The target is large ribosomal subunit protein eL18 from Nanoarchaeum equitans: MVKPTGPTDVNVRKLIRQLEKTKRPIFKYIAELLSKPKRRKKHFVVNLWKIEKHSNDGDTIIVPGKVLGSGELTKDVKVVALSFSQTALEKLKDKAIYLENFVEQAKDKKLPNTKILI

The starting binder is a 125-residue nanobody: QVQLVETGGGLVQPGGSLRLSCTASGFDFDIYLMNWVRQAPGKGLEWLSGIMGSGSSTYYADSVKGRFTISRDNAKNTLYLQMNSLQPDDTAVYFCAKAGLFDADDPELGGLDIWGQGTQVTVSS

Backbone model:
């Protein structure tokens, strides 16, 4: 199996360009994190318990990677990520938002209480 | 073992300069936003400056803008704060801190998860 270096998924590369075009600091930082090589991906895997620990009601938490379903999330937050495990999707339900959809909807809007968690 | 160690503090006269360093170990330094925070005697914590993982963007509190410059050398896992035109009210313990949570539009102290021990800066005649 071929092991890619850096982001090779066409959809991820398009998202990085989309984020950079916004010229907004929060999206530029997300683009920077997504641009890291695949060997760094473990830094961008976050379980629900970590989101619960670091968030407040009303937050939008962006994970520039994958959200896993370990733990519980009782706070009233939105969770934005590249992908979600099946367990995470079942627990999050309508709180789960895919990053590409979020960026398109939010690129020209204020982002109160929006934070990056890694 | 995740660790941040500040150095470079000391005694300096008003108008003087100091350069603080913060050496990181135990984590991939270049992916995290890094910050400087200070605590003056008897006061609360004051966020001063932040820098993105690559160094591509920097942020400053109004109180230090134009006088302080944040930078990083990712090859050396080191964060820097160049402090110029120091005044007595800059006297404080200066901490470096790693962000685990980041709001680029309004940096918050609550997002800082790993802190160094601090280095004392004293500005006095």
């Amino acid at each position: 199996m071929v092991k890619p270096t850096g982001p090779t998924d066409v959809n991820v590369r398009k998202l990085i360009r989309q984020l950079e075009k916004t010229k907004r600091p929060i999206f530029k930082y997300i683009a920077e994190l997504l641009s890291k090589p695949k060997r760094r991906k473990k830094h961008f895997v976050v379980n629900l318990w970590k989101i619960e620990k670091h968030s407040n009601d009303g937050d939008t938490i962006i994970v520039p990677g994958k959200v896993l379903g370990s733990g519980e999330l009782t706070k009233d937050v939105k969770v934005v990520a590249l992908s979600f495990s099946q367990t995470a999707l079942e627990k999050l339900k309508d709180k789960a938002i895919y990053l590409e959809n979020f960026v398109e909807q939010a690129k020209d809007k204020k982002l109160p209480n929006t934070k990056i968690l890694i | 073992q995740v660790q941040l160690v500040e150095t470079g503090g000391g005694l300096v006269q008003p108008g003087g300069s100091l350069r603080l360093s913060c050496t990181a170990s135990g984590f991939d330094f270049d992916i995290y936003l890094m910050n400087w925070v200070r605590q003056a005697p008897g006061k609360g914590l004051e966020w001063l400056s932040g820098i993105m993982g690559s160094g591509s963007s920097t942020y400053y509190a109004d109180s230090v803008k134009g006088r302080f410059t944040i930078s990083r050398d990712n090859a050396k896992n080191t964060l820097y704060l160049q402090m110029n035109s120091l005044q007595p009210d800059d006297t404080a313990v200066y901490f470096c801190a790693k962000a685990g949570l980041f709001d680029a539009d309004d940096p918050e102290l609550g997002g800082l998860d790993i802190w160094g021990q601090g280095t004392q800066v004293t500005v006095s005649s």

The site spans helical target residues, including Ile26, Tyr29, Glu32, Arg40, His43 and His54, and a strand from Thr114 to Leu117 that leads to the terminal Ile118. Numbering runs sequentially along each chain and follows no antibody scheme. All structures and outcomes here are computed, and none has been checked by experiment.

## Round 1

Problem: Categorise S57T, G100L and G111E together: predicted to enhance affinity, reduce it or leave it unchanged?

Solution: Predicted to enhance it, so this becomes the running best. In CDR3, Leu100 trades glycine's backbone hydrogen bond with target Ile118 for packing against target His54 and Leu117. Glu111 hydrogen-bonds to the same histidine, where Gly111 had no lasting contact. Thr57, like serine, only grazes target Lys28. The CDR3 contacts probably explain the gain, though neither edit is isolated.

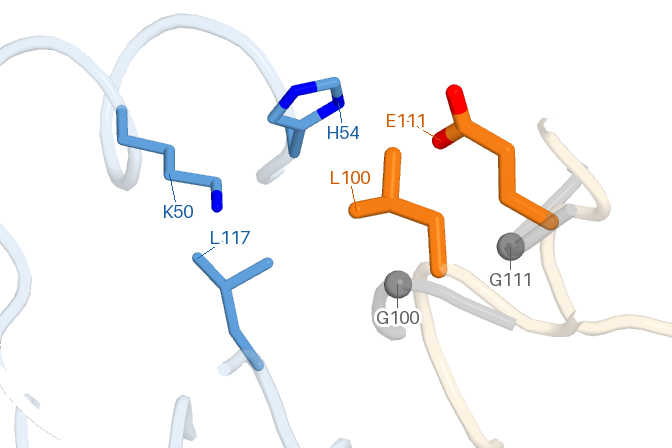
G100L and G111E, with old side chains in gray, new ones in orange, and target Lys50, His54 and Leu117 in blue. Each close-up shows one of several predicted models, with close polar atoms joined by dashes; the text goes by what most predictions agree on, which may be fewer bonds.

## Round 2

Problem: How would I31D, A104V and G110A change the interaction with the target?

Solution: They are predicted to change it little, and the running best stands. In CDR1, Asp31 gains salt bridges to target Lys36 and Arg40 but gives up isoleucine's packing on target His43 and Phe44. Val104 extends alanine's packing from target Ile26 to Leu111 and Thr114, while position 110 stays off the interface. Gains and losses may cancel.

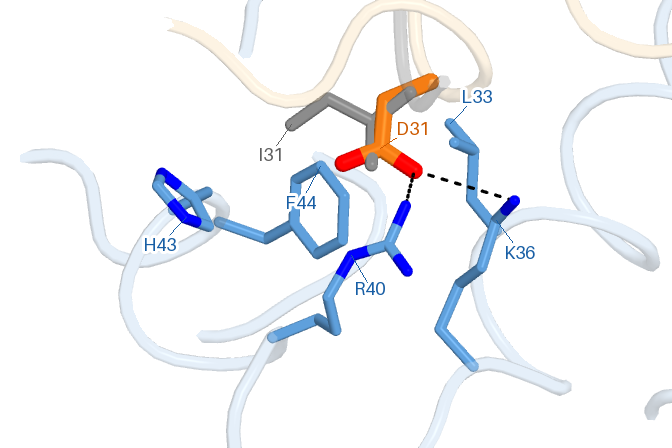
I31D with target Leu33, Lys36, Arg40, His43 and Phe44.

## Round 3

Problem: Would dropping I31D plus L101I from the panel mean missing a better binder?

Solution: No, predicted binding is about the same, and neither edit is carried forward. Asp31 again pairs with target Lys36 and Arg40. Ile101 keeps leucine's contacts with target Lys115 and Leu117 and adds His54. Possibly offsetting this, the binder's Leu100 leaves target Leu117, and its Ala104 loses a backbone hydrogen bond to target Thr114.

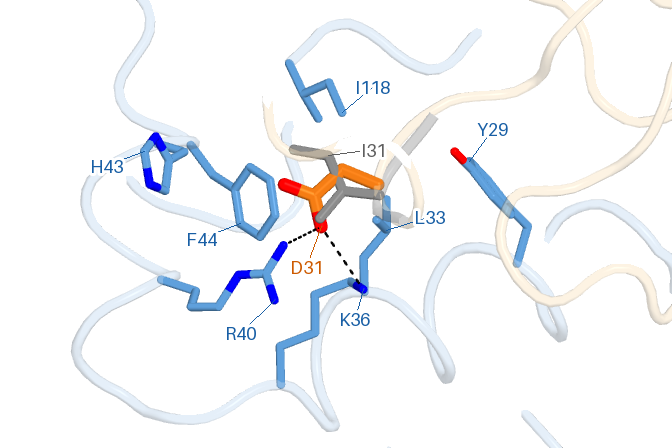
I31D with target Tyr29, Lys36, Arg40, Phe44 and their neighbours.

## Round 4

Problem: Are S54G, L101I and A104V jointly affinity-enhancing, affinity-reducing or affinity-neutral?

Solution: Affinity-enhancing in the prediction, and all three join the running best. Ile101 adds contact with target His54, and Val104 reaches beyond target Ile26 to Leu111, Thr114 and Ile116. In CDR2, Gly54 sheds serine's side-chain contacts with target Glu32 but keeps the backbone hydrogen bond. Beta-branched residues favor extended backbones and may suit the target's strand, although each appeared earlier in a combination that brought no gain.

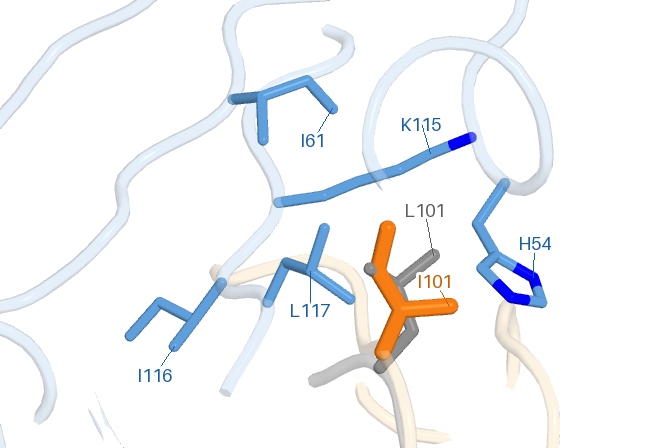
L101I with target His54, Ile61, Lys115, Ile116 and Leu117.

## Round 5

Problem: What would G54D and V104G do to the interaction?

Solution: They are predicted to weaken it greatly, so both are discarded. Asp54 puts a negative charge beside target Glu32, where glycine had none. Gly104 retains the backbone hydrogen bond to target Thr114 but loses all of valine's packing. Charge repulsion and an emptied hydrophobic patch are both plausible causes.

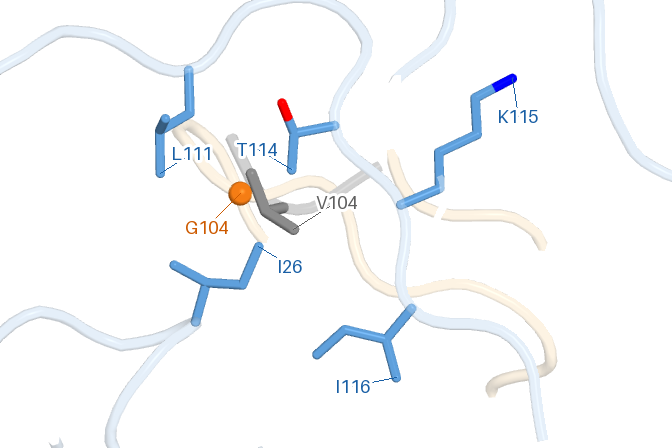
V104G with target Ile26, Leu111, Thr114, Lys115 and Ile116.

## Round 6

Problem: If the variant with D28A, G54Y and V104Q is left out, is a better binder missed?

Solution: No, predicted binding falls sharply, and the running best stays. The modelled placement is too uncertain to reveal new contacts. Chemically, alanine cannot reproduce Asp28's salt bridge to target Arg40, tyrosine may crowd target Glu32, and glutamine brings a polar group to valine's largely hydrophobic patch.

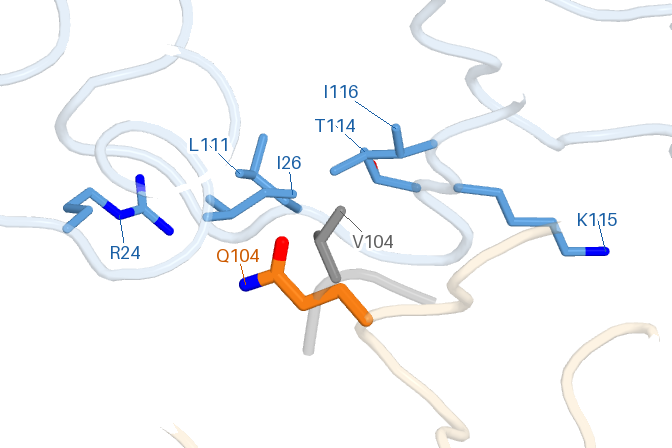
V104Q with target Ile26, Leu111, Thr114, Ile116 and nearby residues.

## Round 7

Problem: Categorise D28W with Y32S: does affinity rise, fall or hold?

Solution: Predicted affinity falls steeply, and the pair is set aside. Trp28 lies against target Arg39, Arg40, His43 and Phe44, but without aspartate's salt bridge and hydrogen bond. Ser32 loses tyrosine's packing on target Ile118 and merely brushes target Tyr29. Broader contact at position 28 apparently cannot make up for these losses.

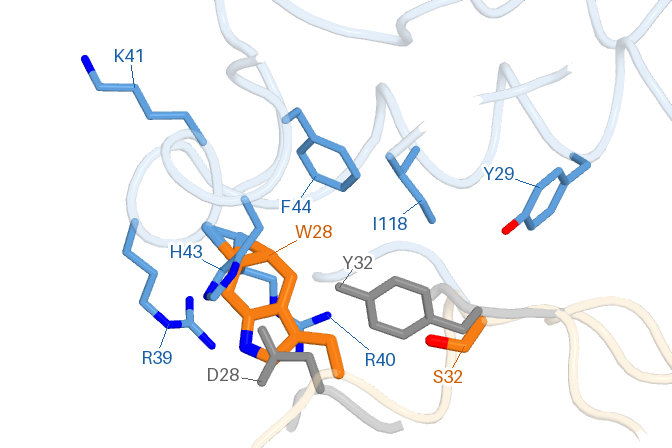
D28W and Y32S with target residues including Tyr29, Arg40, His43 and Ile118.

## Round 8

Problem: How would binding respond to I31V, Y32W and T57Y?

Solution: It is predicted to weaken greatly, so none is kept. Val31 loses isoleucine's contacts with target Leu33 and His43 while reaching Arg40. Trp32 adds target His43, and Tyr57 adds a hydrogen bond to target Lys28. However, the binder's Asp28 loses its salt bridge and its Leu100 leaves target His54, suggesting that the larger rings disturb the surrounding fit.

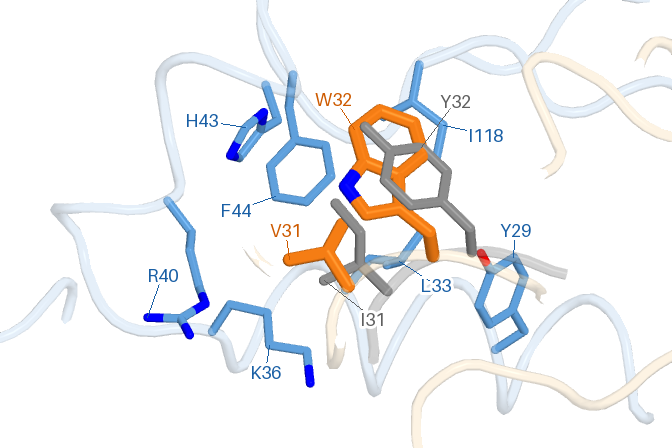
I31V and Y32W with target residues including Leu33, Arg40, His43 and Ile118.

## Round 9

Problem: Would skipping the combination of D28P, I31V and G54S forfeit a better binder?

Solution: No, predicted binding declines, and the running best holds. Pro28 touches target Arg40 and His43 but cannot make aspartate's polar bonds to them. Val31 loses target His43, and Ser54 bonds to target Glu32 through its side chain instead of its backbone. The binder's Phe102 also parts from target Ile26 and Tyr29, so the cost may be spread across the interface.

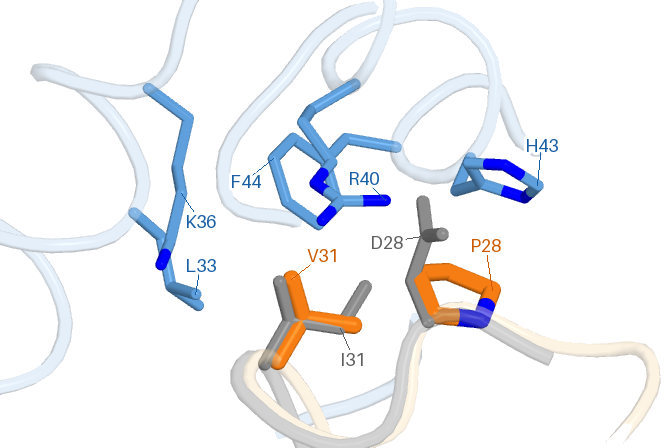
I31V and D28P with target Leu33, Lys36, Arg40, His43 and Phe44.

## Round 10

Problem: Is G54S plus L100G affinity-enhancing, affinity-reducing or affinity-neutral?

Solution: Strongly affinity-reducing, as computed, so neither reversion is kept. Ser54 again swaps a backbone bond to target Glu32 for a side-chain one. Gly100 loses leucine's contact with target His54 and scarcely reaches Leu117, while some CDR1 packing also disappears. This is consistent with leucine helping to seat the binder.

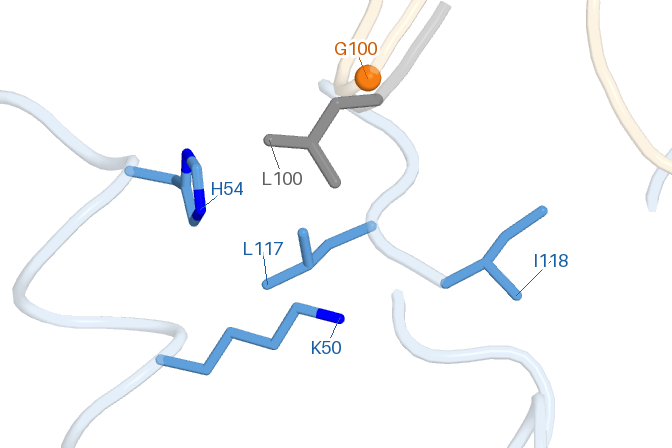
L100G with target Lys50, His54, Leu117 and Ile118.

## Round 11

Problem: How would I31D and S56D alter the interaction?

Solution: They are predicted to strengthen it slightly, and both enter the running best. Asp31 forms salt bridges to target Lys36 and Arg40 while preserving isoleucine's packing on Leu33 and Phe44. Asp56 pairs with target Lys28, where serine had no stable contact. Matching these positive charges probably helps, but I31D also appeared in two neutral combinations, so its own value is uncertain.

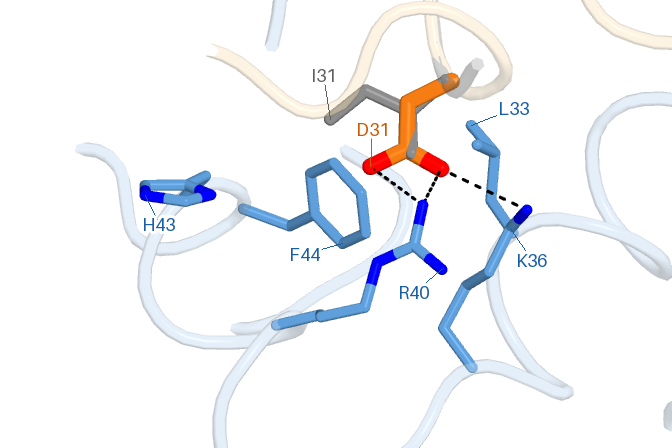
I31D beside target Leu33, Lys36, Arg40, His43 and Phe44.

## Round 12

Problem: Does a panel without I101L plus V104A miss a better binder?

Solution: No, predicted binding is far weaker, so Ile101 and Val104 stay. Leu101 loses target His54. Ala104 retains only target Ile26, giving up valine's other packing and its backbone bond to target Thr114. Between them, the binder's Phe102 stops packing against target Tyr29 and Ile116. The branched pair seems to support this whole stretch of CDR3.

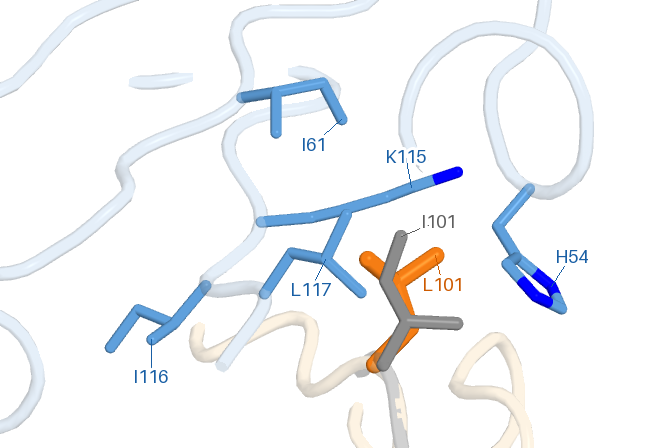
I101L with target His54, Ile61, Lys115, Ile116 and Leu117.

## Round 13

Problem: Categorise D28Y, T57L and L100Q together: higher, lower or similar affinity?

Solution: Lower predicted affinity, leaving the running best unchanged. Tyr28 rests against target Arg40 and His43 without aspartate's salt bridge. Gln100 hydrogen-bonds to the backbone of target Ile118 but loses leucine's packing on His54 and Leu117. Leu57 touches target Pro25 just as threonine did, making the other two edits likelier causes.

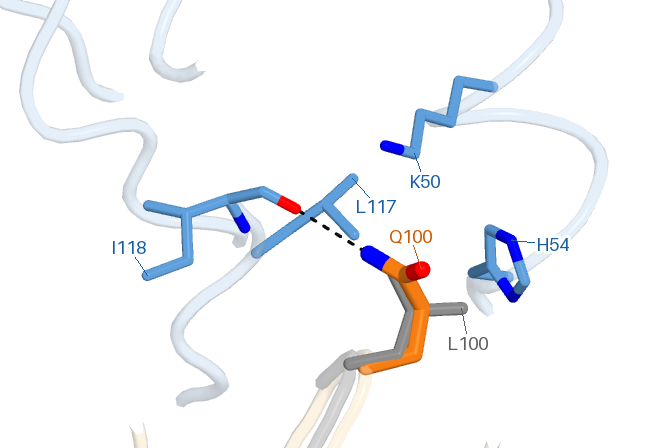
L100Q with target Lys50, His54, Leu117 and Ile118.

## Round 14

Problem: What effect would L100V and V104G have on binding?

Solution: They are expected to weaken it and are not adopted. The shorter Val100 still meets target His54 but loses Leu117 and the backbone bond to Ile118. Gly104 only skims the patch that valine filled. The binder's Asp28 and Asp31 also lose their salt bridges to target Arg40, so trimming CDR3 may shift CDR1 too.

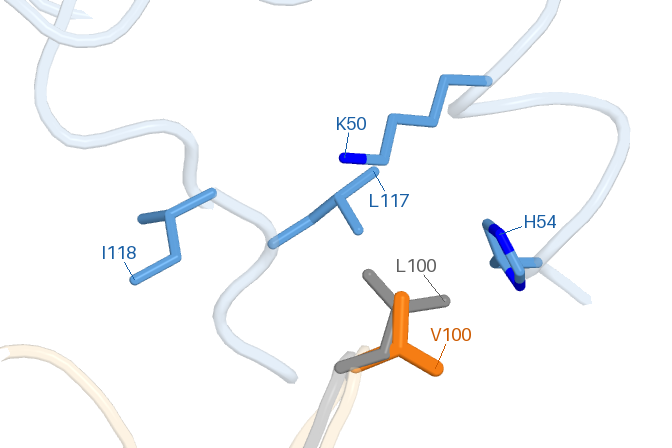
L100V with target Lys50, His54, Leu117 and Ile118.

## Round 15

Problem: Would dropping M52L plus L112F mean missing a better binder?

Solution: Yes, this variant is predicted to bind better and becomes the running best. In CDR2, Leu52 keeps methionine's contact with target Tyr29 but loses Ile26. In CDR3, neither leucine nor phenylalanine at position 112 touches the target consistently. The contacts do not explain the gain.

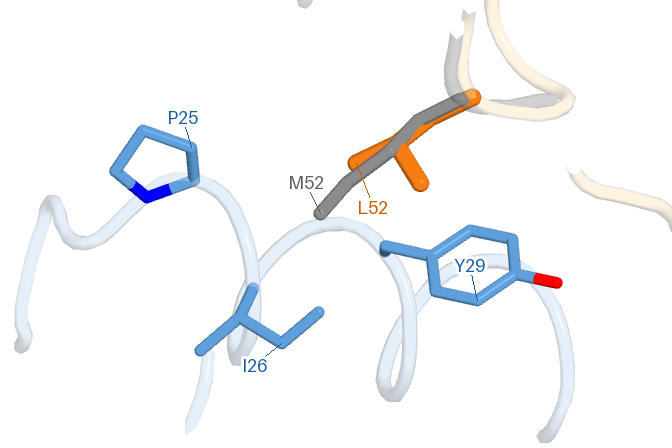
M52L with target Pro25, Ile26 and Tyr29.

## What the target wants

The best design overall comes from round 15: QVQLVETGGGLVQPGGSLRLSCTASGFDFDDYLMNWVRQAPGKGLEWLSGILGGGDTTYYADSVKGRFTISRDNAKNTLYLQMNSLQPDDTAVYFCAKALIFDVDDPELGEFDIWGQGTQVTVSS

It carries I31D, M52L, S54G, S56D, S57T, G100L, L101I, A104V, G111E and L112F, and is predicted to bind far better than the start.

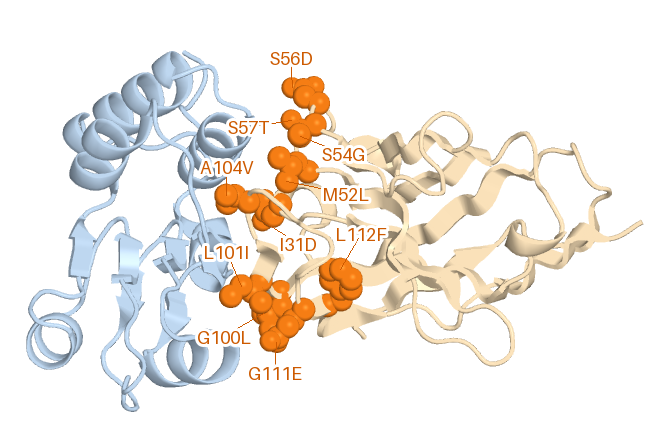
The final complex, with the target in pale blue, the binder in pale orange and side chains that differ from the start as orange spheres.

Because the edits always come in groups, preferences at single positions are inferences. The predictions favor a hydrophobic CDR3 stretch along the target's last strand. The binder's Leu100, Phe102 and Val104 make backbone hydrogen bonds to target Ile118, Ile116 and Thr114, respectively. Leu100 and Ile101 cover target His54 and Leu117, with binder Glu111 bonding to that histidine. Val104 fills the patch around target Ile26, and the unedited Phe102 lies against target Tyr29.

In CDR1, the predictions favor aspartates at 28, 30 and, more tentatively, 31, facing target Lys36 and Arg40, with binder Tyr32 against target Ile118. In CDR2, they favor leucine at 52, glycine at 54 and perhaps aspartate at 56, which reaches target Lys28 but also sits near the like-charged Glu32.

They disfavor combinations that remove the binder's charge at 28, replace Tyr32, put valine at 31, restore a side chain at 54, or make positions 100 and 104 smaller or polar.